The starting design was a 68-residue minibinder set against a tail assembly chaperone from Ancylobacter. All structures and effects on binding described here were computed estimates, and none was measured.

Target sequence: MKLSAIKVNTKAIEAGKWVDDIPEMGDLRLKVRGLGNSDFSRRYDELVQAIPRAERPNNRLTPDAQRKLTAQLYAETILLDWEGLSDDDGAPIAFSAEFAEQILADPEMRDFVFAVRHAAQQVAGESADAAKADGGN

Starting design: SIPENRRFTRDEAIAVLRKIQKDYGVTDVSDADLNKVIDKFSKGPTLTVKQMRSMKTYAKVYLEMQQQ

This is the structural model for those sequences.
């Protein structure tokens, strides 16, 4: 194992990059930071600590609390921008963190949550796969 | 060496998906179901390196979210 193969691309993880060809999202492009960026870990801890005990029986979040935590966490620390999202009239929807959180918190928008996680994992996984002996597959 | 311009066959992609599923403890998935996953990334007989990487990410995220 060479030391250089262990390196993680922290610039892309922390600053984010555009991700295209997201499955089932057509021409949608998302600009995302990688999962596990420094703000993600800090903010996750803060959000969990703020959740009432009634919403985490047996140290497990309820599904509703998990959805809302994920929406806020992703909107604040992962999702930076999008291109190729439009309303029903075909007009482009400009990115905003407030609207992103509303979409991510909507239970009917779970495929969008998956898309954001996929993009963020792609950014993070490129560095982790470079550390493996046969990361090309 | 040079940047990968390698193309992967659908059979190679199936083998990669089976390895990922086995690593998550999933077995007995049909080739038809695995081809449905591959179809999300390529409409043709082969996949590029970029498509293979995205497919692997998709499979891992899907399996991780199923375990929550």
């Amino acid at each position: 194992m060479k030391l250089s193969a262990i390196k993680v691309n922290t610039k892309a993880i922390e600053a984010g990059k555009w991700v295209d060809d997201i499955p089932e999202m057509g021409d949608l492009r998302l600009k995302v930071r990688g999962l596990g960026n420094s703000d993600f870990s800090r903010r996750y801890d803060e959000l969990v600590q703020a959740i009432p005990r009634a919403e985490r029986p047996n140290n497990r979040l309820t599904p509703d609390a998990q959805r809302k935590l994920t929406a806020q966490l992703y909107a604040e620390t992962i999702l930076l921008d999008w291109e190729g999202l439009s309303d029903d009239d075909g007009a482009p929807i400009a990115f905003s963190a407030e609207f992103a959180e509303q979409i991510l918190a909507d239970p009917e928008m779970r495929d969008f949550v998956f898309a954001v996680r996929h993009a963020a994992q792609q950014v993070a996984g490129e560095s982790a796969d470079a550390a493996k002996a046969d990361g090309g597959n | 060496s040079i940047p990968e311009n390698r193309r992967f066959t659908r059979d190679e992609a199936i083998a990669v998906l089976r390895k990922i599923q086995k690593d998550y403890g999933v077995t007995d998935v049909s080739d038809a179901d695995l081809n449905k996953v591959i179809d999300k990334f390529s409409k043709g007989p082969t996949l590029t390196v970029k498509q293979m990487r995205s497919m692997k990410t998709y499979a891992k995220v899907y399996l991780e979210m199923q375990q929550q």

The binder lay mainly with its third helix along a target helix. Its Ser54, Thr57, Tyr58, Val61, Tyr62, Glu64 and Met65 met the target's Phe114, Arg117, His118, Gln121 and Gln122. At a neighbouring target loop, binder Phe41 and Tyr58 touched Pro23, while binder Lys50 formed salt bridges with Asp20 and Asp21, and Lys40 with Glu24. Binder Val16 and Lys56 reached the target's terminal Asn137.

## Lysine 56 to arginine

With lysine 56 changed to arginine, the complex was predicted to form about as readily. This third-helix residue kept its hydrogen bond to the backbone of target Asn137, as suits another long, positive donor, but no longer rested against that residue. The starting design remained the current lead.

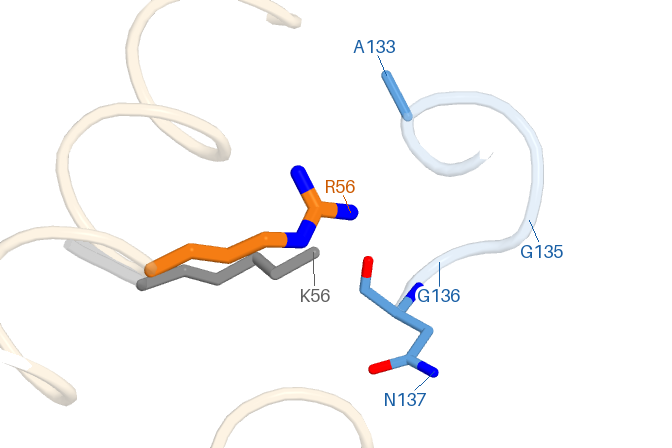
Lysine 56 to arginine near target Asn137, with the old side chain gray, the new one orange and target residues blue. Each close-up shows one of several predicted models, with close polar atoms joined by dashes; the text goes by what most predictions agree on, which may be fewer bonds.

## Lysine 56 to histidine

After lysine 56 to histidine, the modelled interface was plausibly as stable as before, and the edit was not kept. The shorter ring lost the bond to target Asn137 and only grazed Asp129 and Ala133, suggesting that the bond contributed little.

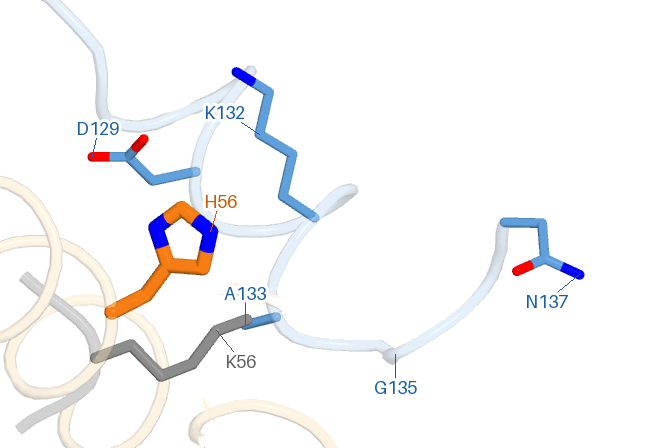
Lysine 56 to histidine near target Asp129, Ala133 and Asn137.

## Serine 54 to tryptophan

According to the prediction, serine 54 to tryptophan made the binder worse at holding the target. The third-helix serine had hydrogen-bonded to target His118, whereas the tryptophan could not be placed reliably. Its double ring may have been too bulky for the space between the target's loop and helix.

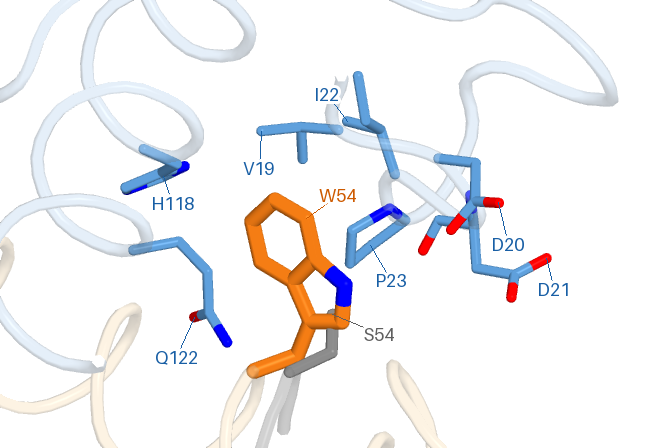
Serine 54 to tryptophan near target Asp21, His118 and Gln122.

## Serine 54 to histidine

Serine 54 to histidine gave a stronger predicted binder, which became the current lead. Histidine retained the hydrogen bond to target His118, added one to the backbone of Asp20, and leaned against Asp21 and Gln122. A compact ring with two polar nitrogens apparently bridged loop and helix, a span too long for serine.

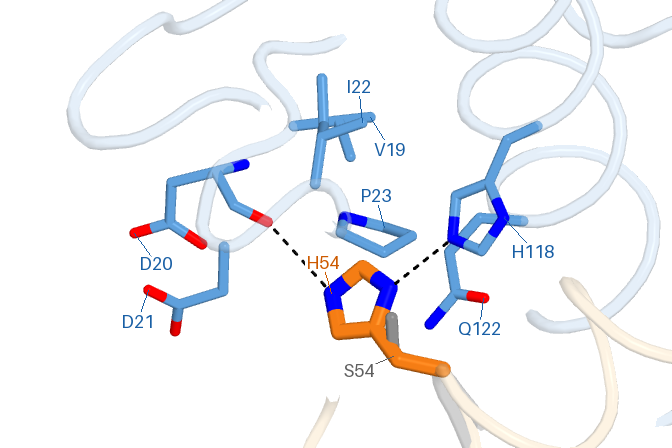
Serine 54 to histidine near target Asp20, Asp21, His118 and Gln122.

## Valine 61 to alanine

Upon changing valine 61 to alanine, the complex was expected to form far less readily. Valine had nestled from the third helix among target Phe114, Arg117 and Gln121, and the variant had no dependable placement. Removing both methyl branches probably left a hollow in the interface.

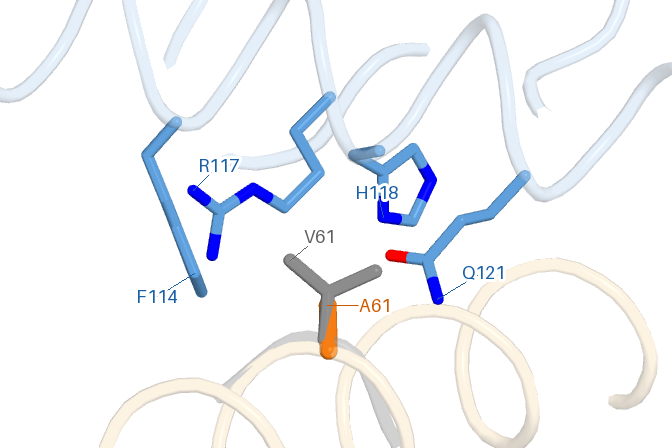
Valine 61 to alanine near target Phe114, Arg117 and Gln121.

## Phenylalanine 41 to aspartate

After phenylalanine 41 to aspartate, the computed interface was much less stable. The second-helix ring had covered target Pro23, while the aspartate's position was uncertain. A carboxylate offers proline little nonpolar surface and may also have been repelled by the acidic loop around it.

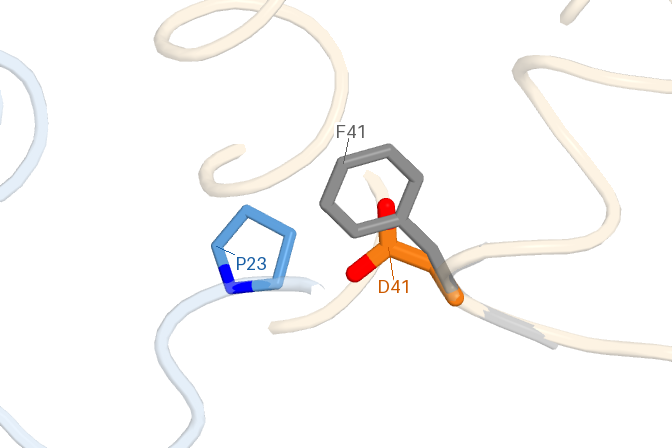
Phenylalanine 41 to aspartate near target Pro23, with the variant laid onto the earlier design's pose.

## Arginine 53 to glutamate

Arginine 53 to glutamate was predicted to make the binder worse at holding the target. The third-helix arginine had lain against target Glu126, but glutamate merely brushed Gln122. Binder His54 gained a hydrogen bond to Gln122, which presumably could not offset bringing negative charge near Glu126.

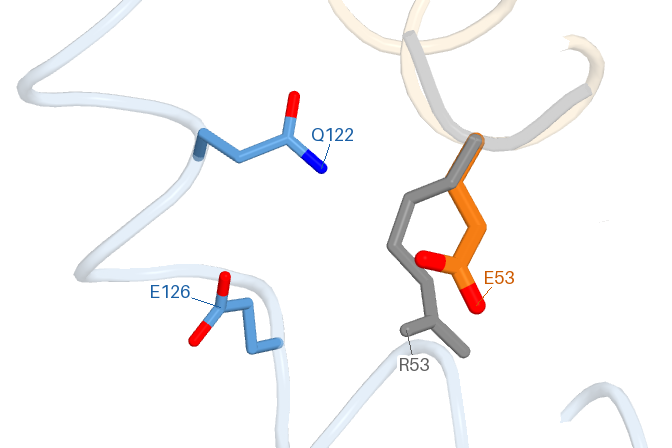
Arginine 53 to glutamate near target Gln122 and Glu126.

## Phenylalanine 41 to methionine

Phenylalanine 41 to methionine yielded a stronger binder in the model and was carried forward, joining His54 in the current lead. Methionine preserved the contact with target Pro23, and binder His54 now touched that proline too. The flexible, nonpolar chain may have let the loop settle closer than the rigid ring allowed.

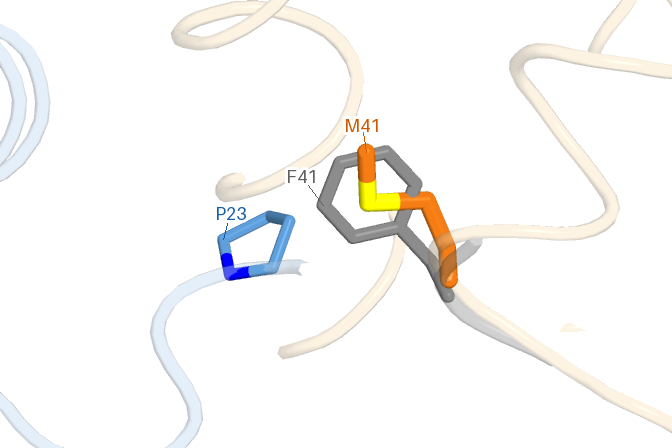
Phenylalanine 41 to methionine near target Pro23.

## Threonine 57 to serine

With threonine 57 changed to serine, the complex was predicted to form much less readily. Threonine, midway along the third helix, had fitted against target His118, Gln121 and Gln122 and hydrogen-bonded to Gln122. Serine still touched Gln122 but bonded to the side chain and backbone of His118 instead.

Binder His54 gained a bond to Gln122, and the backbone of binder Tyr58 one to His118. Even so, the snug fit supplied by threonine's methyl group seemed to matter more than the new hydrogen bonds.

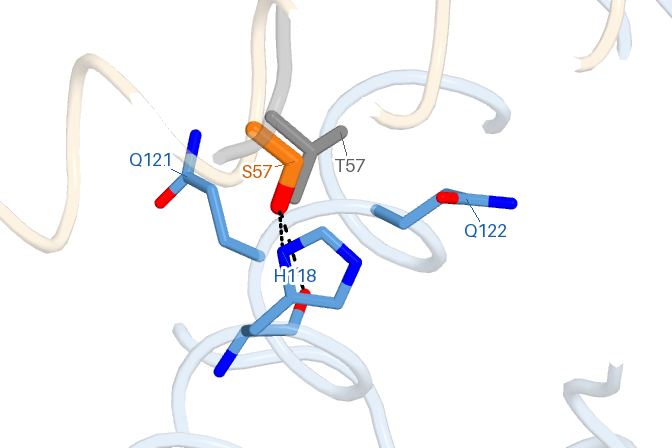
Threonine 57 to serine near target His118, Gln121 and Gln122.

## Valine 61 to phenylalanine

The modelled interface after valine 61 to phenylalanine was far less stable. Valine's contacts with target Phe114, Arg117 and Gln121 gave way to an uncertain arrangement. Since alanine had also fared badly, the site appeared to select for size, with too little room for an aromatic ring.

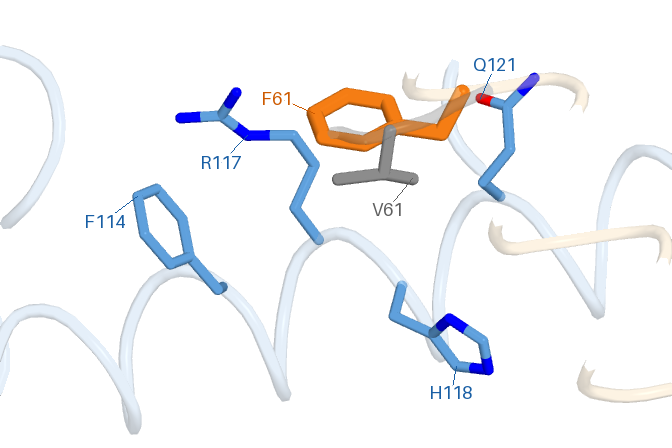
Valine 61 to phenylalanine near target Phe114, Arg117 and Gln121.

## Serine 1 to methionine

According to the prediction, serine 1 to methionine left the binder worse at holding the target. Neither residue, in the loop that begins the binder, made lasting contact with the target, so the contacts did not explain the result.

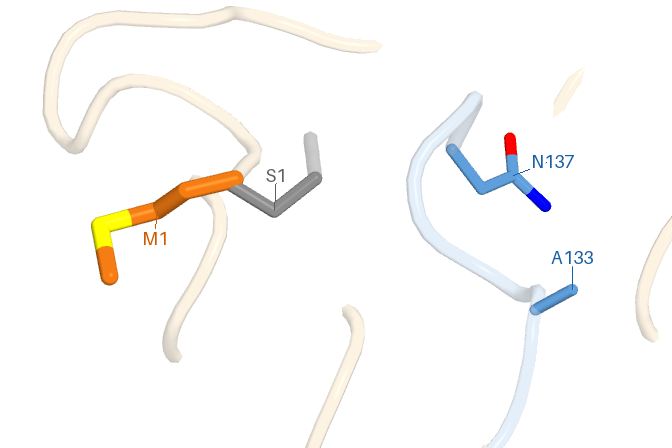
Serine 1 to methionine, with target Ala133 and Asn137.

## Tyrosine 62 to proline

Tyrosine 62 to proline produced a much weaker predicted binder. Tyrosine had rested against target Phe114, and the variant could not be positioned with confidence. Proline removed an aromatic partner and, lacking a backbone amide hydrogen, probably distorted the third helix as well.

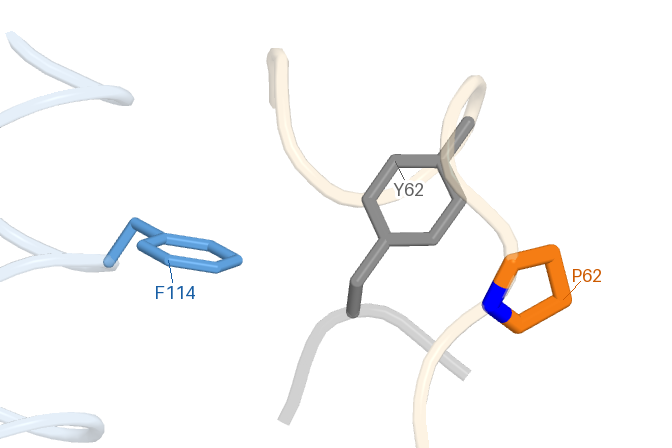
Tyrosine 62 to proline near target Phe114, with the variant laid onto the earlier design's pose.

## Lysine 50 to arginine

Upon changing lysine 50 to arginine, the complex was computed to form less readily. Both third-helix residues made salt bridges with target Asp20 and Asp21, and binder Arg53 even gained bridges to Glu126 and Asp129. However, binder His54 lost its contact with Pro23 and a hydrogen bond to the backbone of Asp21. The larger charged group may have nudged the histidine off the loop.

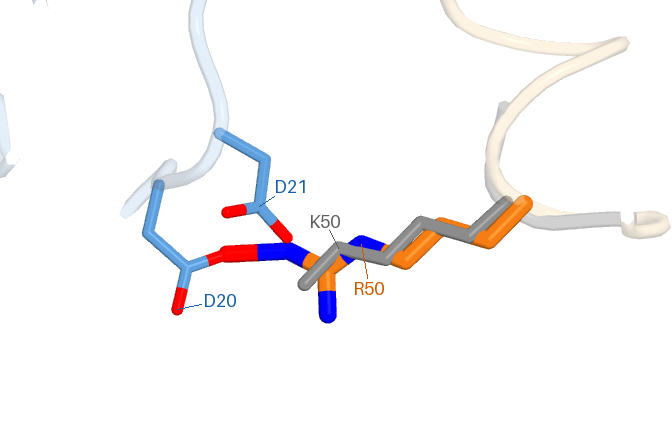
Lysine 50 to arginine near target Asp20 and Asp21.

## Valine 61 to threonine

After valine 61 to threonine, the predicted interface was more stable, and Thr61 joined Met41 and His54 in the current lead. Threonine stayed against target Phe114 and Arg117 and hydrogen-bonded to Gln121. Binder Glu64 also gained a bond to Gln121, and Tyr58 a contact with His118. Keeping valine's branched shape while adding a hydroxyl apparently suited this partly polar site.

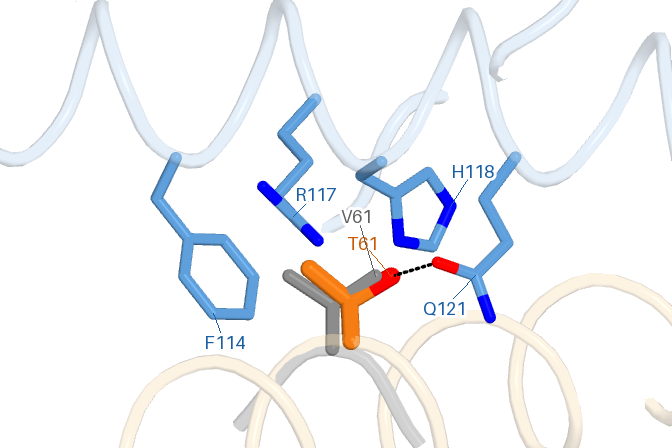
Valine 61 to threonine near target Phe114, Arg117 and Gln121.

## Threonine 57 to isoleucine

In the model, threonine 57 to isoleucine made the binder far worse at holding the target. Isoleucine found no reliable seat where threonine had met target His118, Gln121 and Gln122. It is larger and cannot hydrogen-bond to Gln122, so, together with serine, it suggested a need for both threonine's size and its hydroxyl.

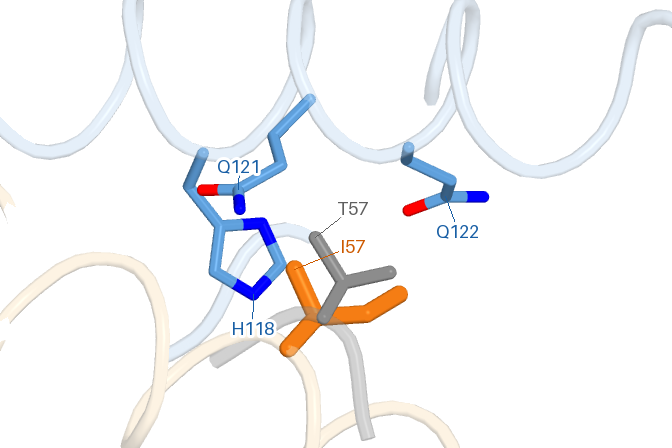
Threonine 57 to isoleucine near target His118, Gln121 and Gln122.

## Serine 1 to methionine, revisited

Made on the lead that now carried Thr61, serine 1 to methionine gave an about equally effective predicted binder and was not adopted. Again neither residue engaged the target steadily, which argued against reading much into the earlier decline.

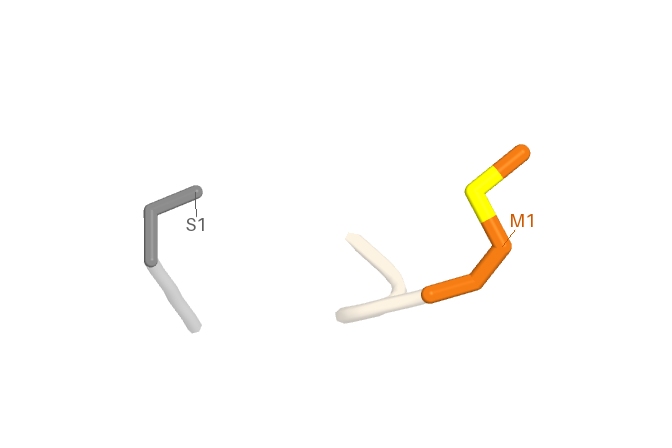
Serine 1 to methionine, with the old binder laid onto the new pose and no target residue close enough to draw.

## Glutamate 64 to glutamine

With glutamate 64 changed to glutamine, the complex was expected to form about as readily, and the current lead stood. Near the end of the third helix, a hydrogen bond replaced the salt bridge to target Arg117, and the bond to Gln121 persisted. Binder Thr61 lost its own bond to Gln121, so neither that bond nor the charge at 64 seemed indispensable.

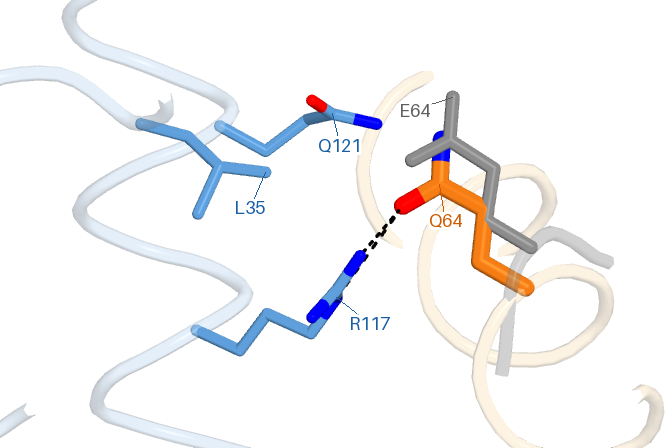
Glutamate 64 to glutamine near target Arg117 and Gln121.

## Glutamine 68 to leucine

After glutamine 68 to leucine, the computed interface was about as stable as before, and the edit was left behind. The binder's terminal glutamine had only skimmed target Arg117, and leucine made no persistent contact, so there was probably little to lose.

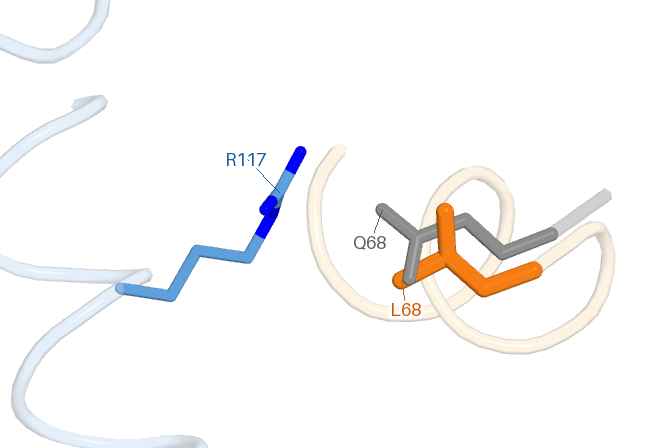
Glutamine 68 to leucine near target Arg117.

## What the predictions favored

The best design carried serine 54 to histidine, phenylalanine 41 to methionine and valine 61 to threonine. It was predicted to bind far better than the starting design, with a confidently modelled interface.

Final design: SIPENRRFTRDEAIAVLRKIQKDYGVTDVSDADLNKVIDKMSKGPTLTVKQMRHMKTYAKTYLEMQQQ

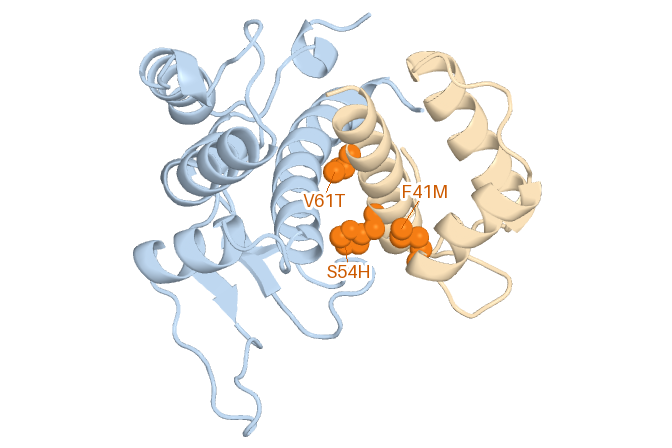
The final complex, with the target pale blue, the binder pale orange and the side chains that differ from the start as orange spheres.

Along the target helix, the predictions favored small, branched, hydroxyl-bearing side chains: binder Thr57 against His118, Gln121 and Gln122, and Thr61 against Phe114, Arg117 and Gln121. Binder Tyr58, Tyr62 and Met65 supplied nonpolar cover for target Phe114, while either glutamate or glutamine served at 64. At the target's acidic loop, they favored a bridging histidine at binder position 54, a flexible nonpolar methionine at 41 against Pro23, and lysine over arginine at 50, with Lys40 pairing with target Glu24.

Binder position 56 and the chain ends offered no gain. The changes to avoid were shrinking or enlarging 57 or 61, tryptophan at 54, negative charge at 41 or 53, and proline at 62 within the binding helix.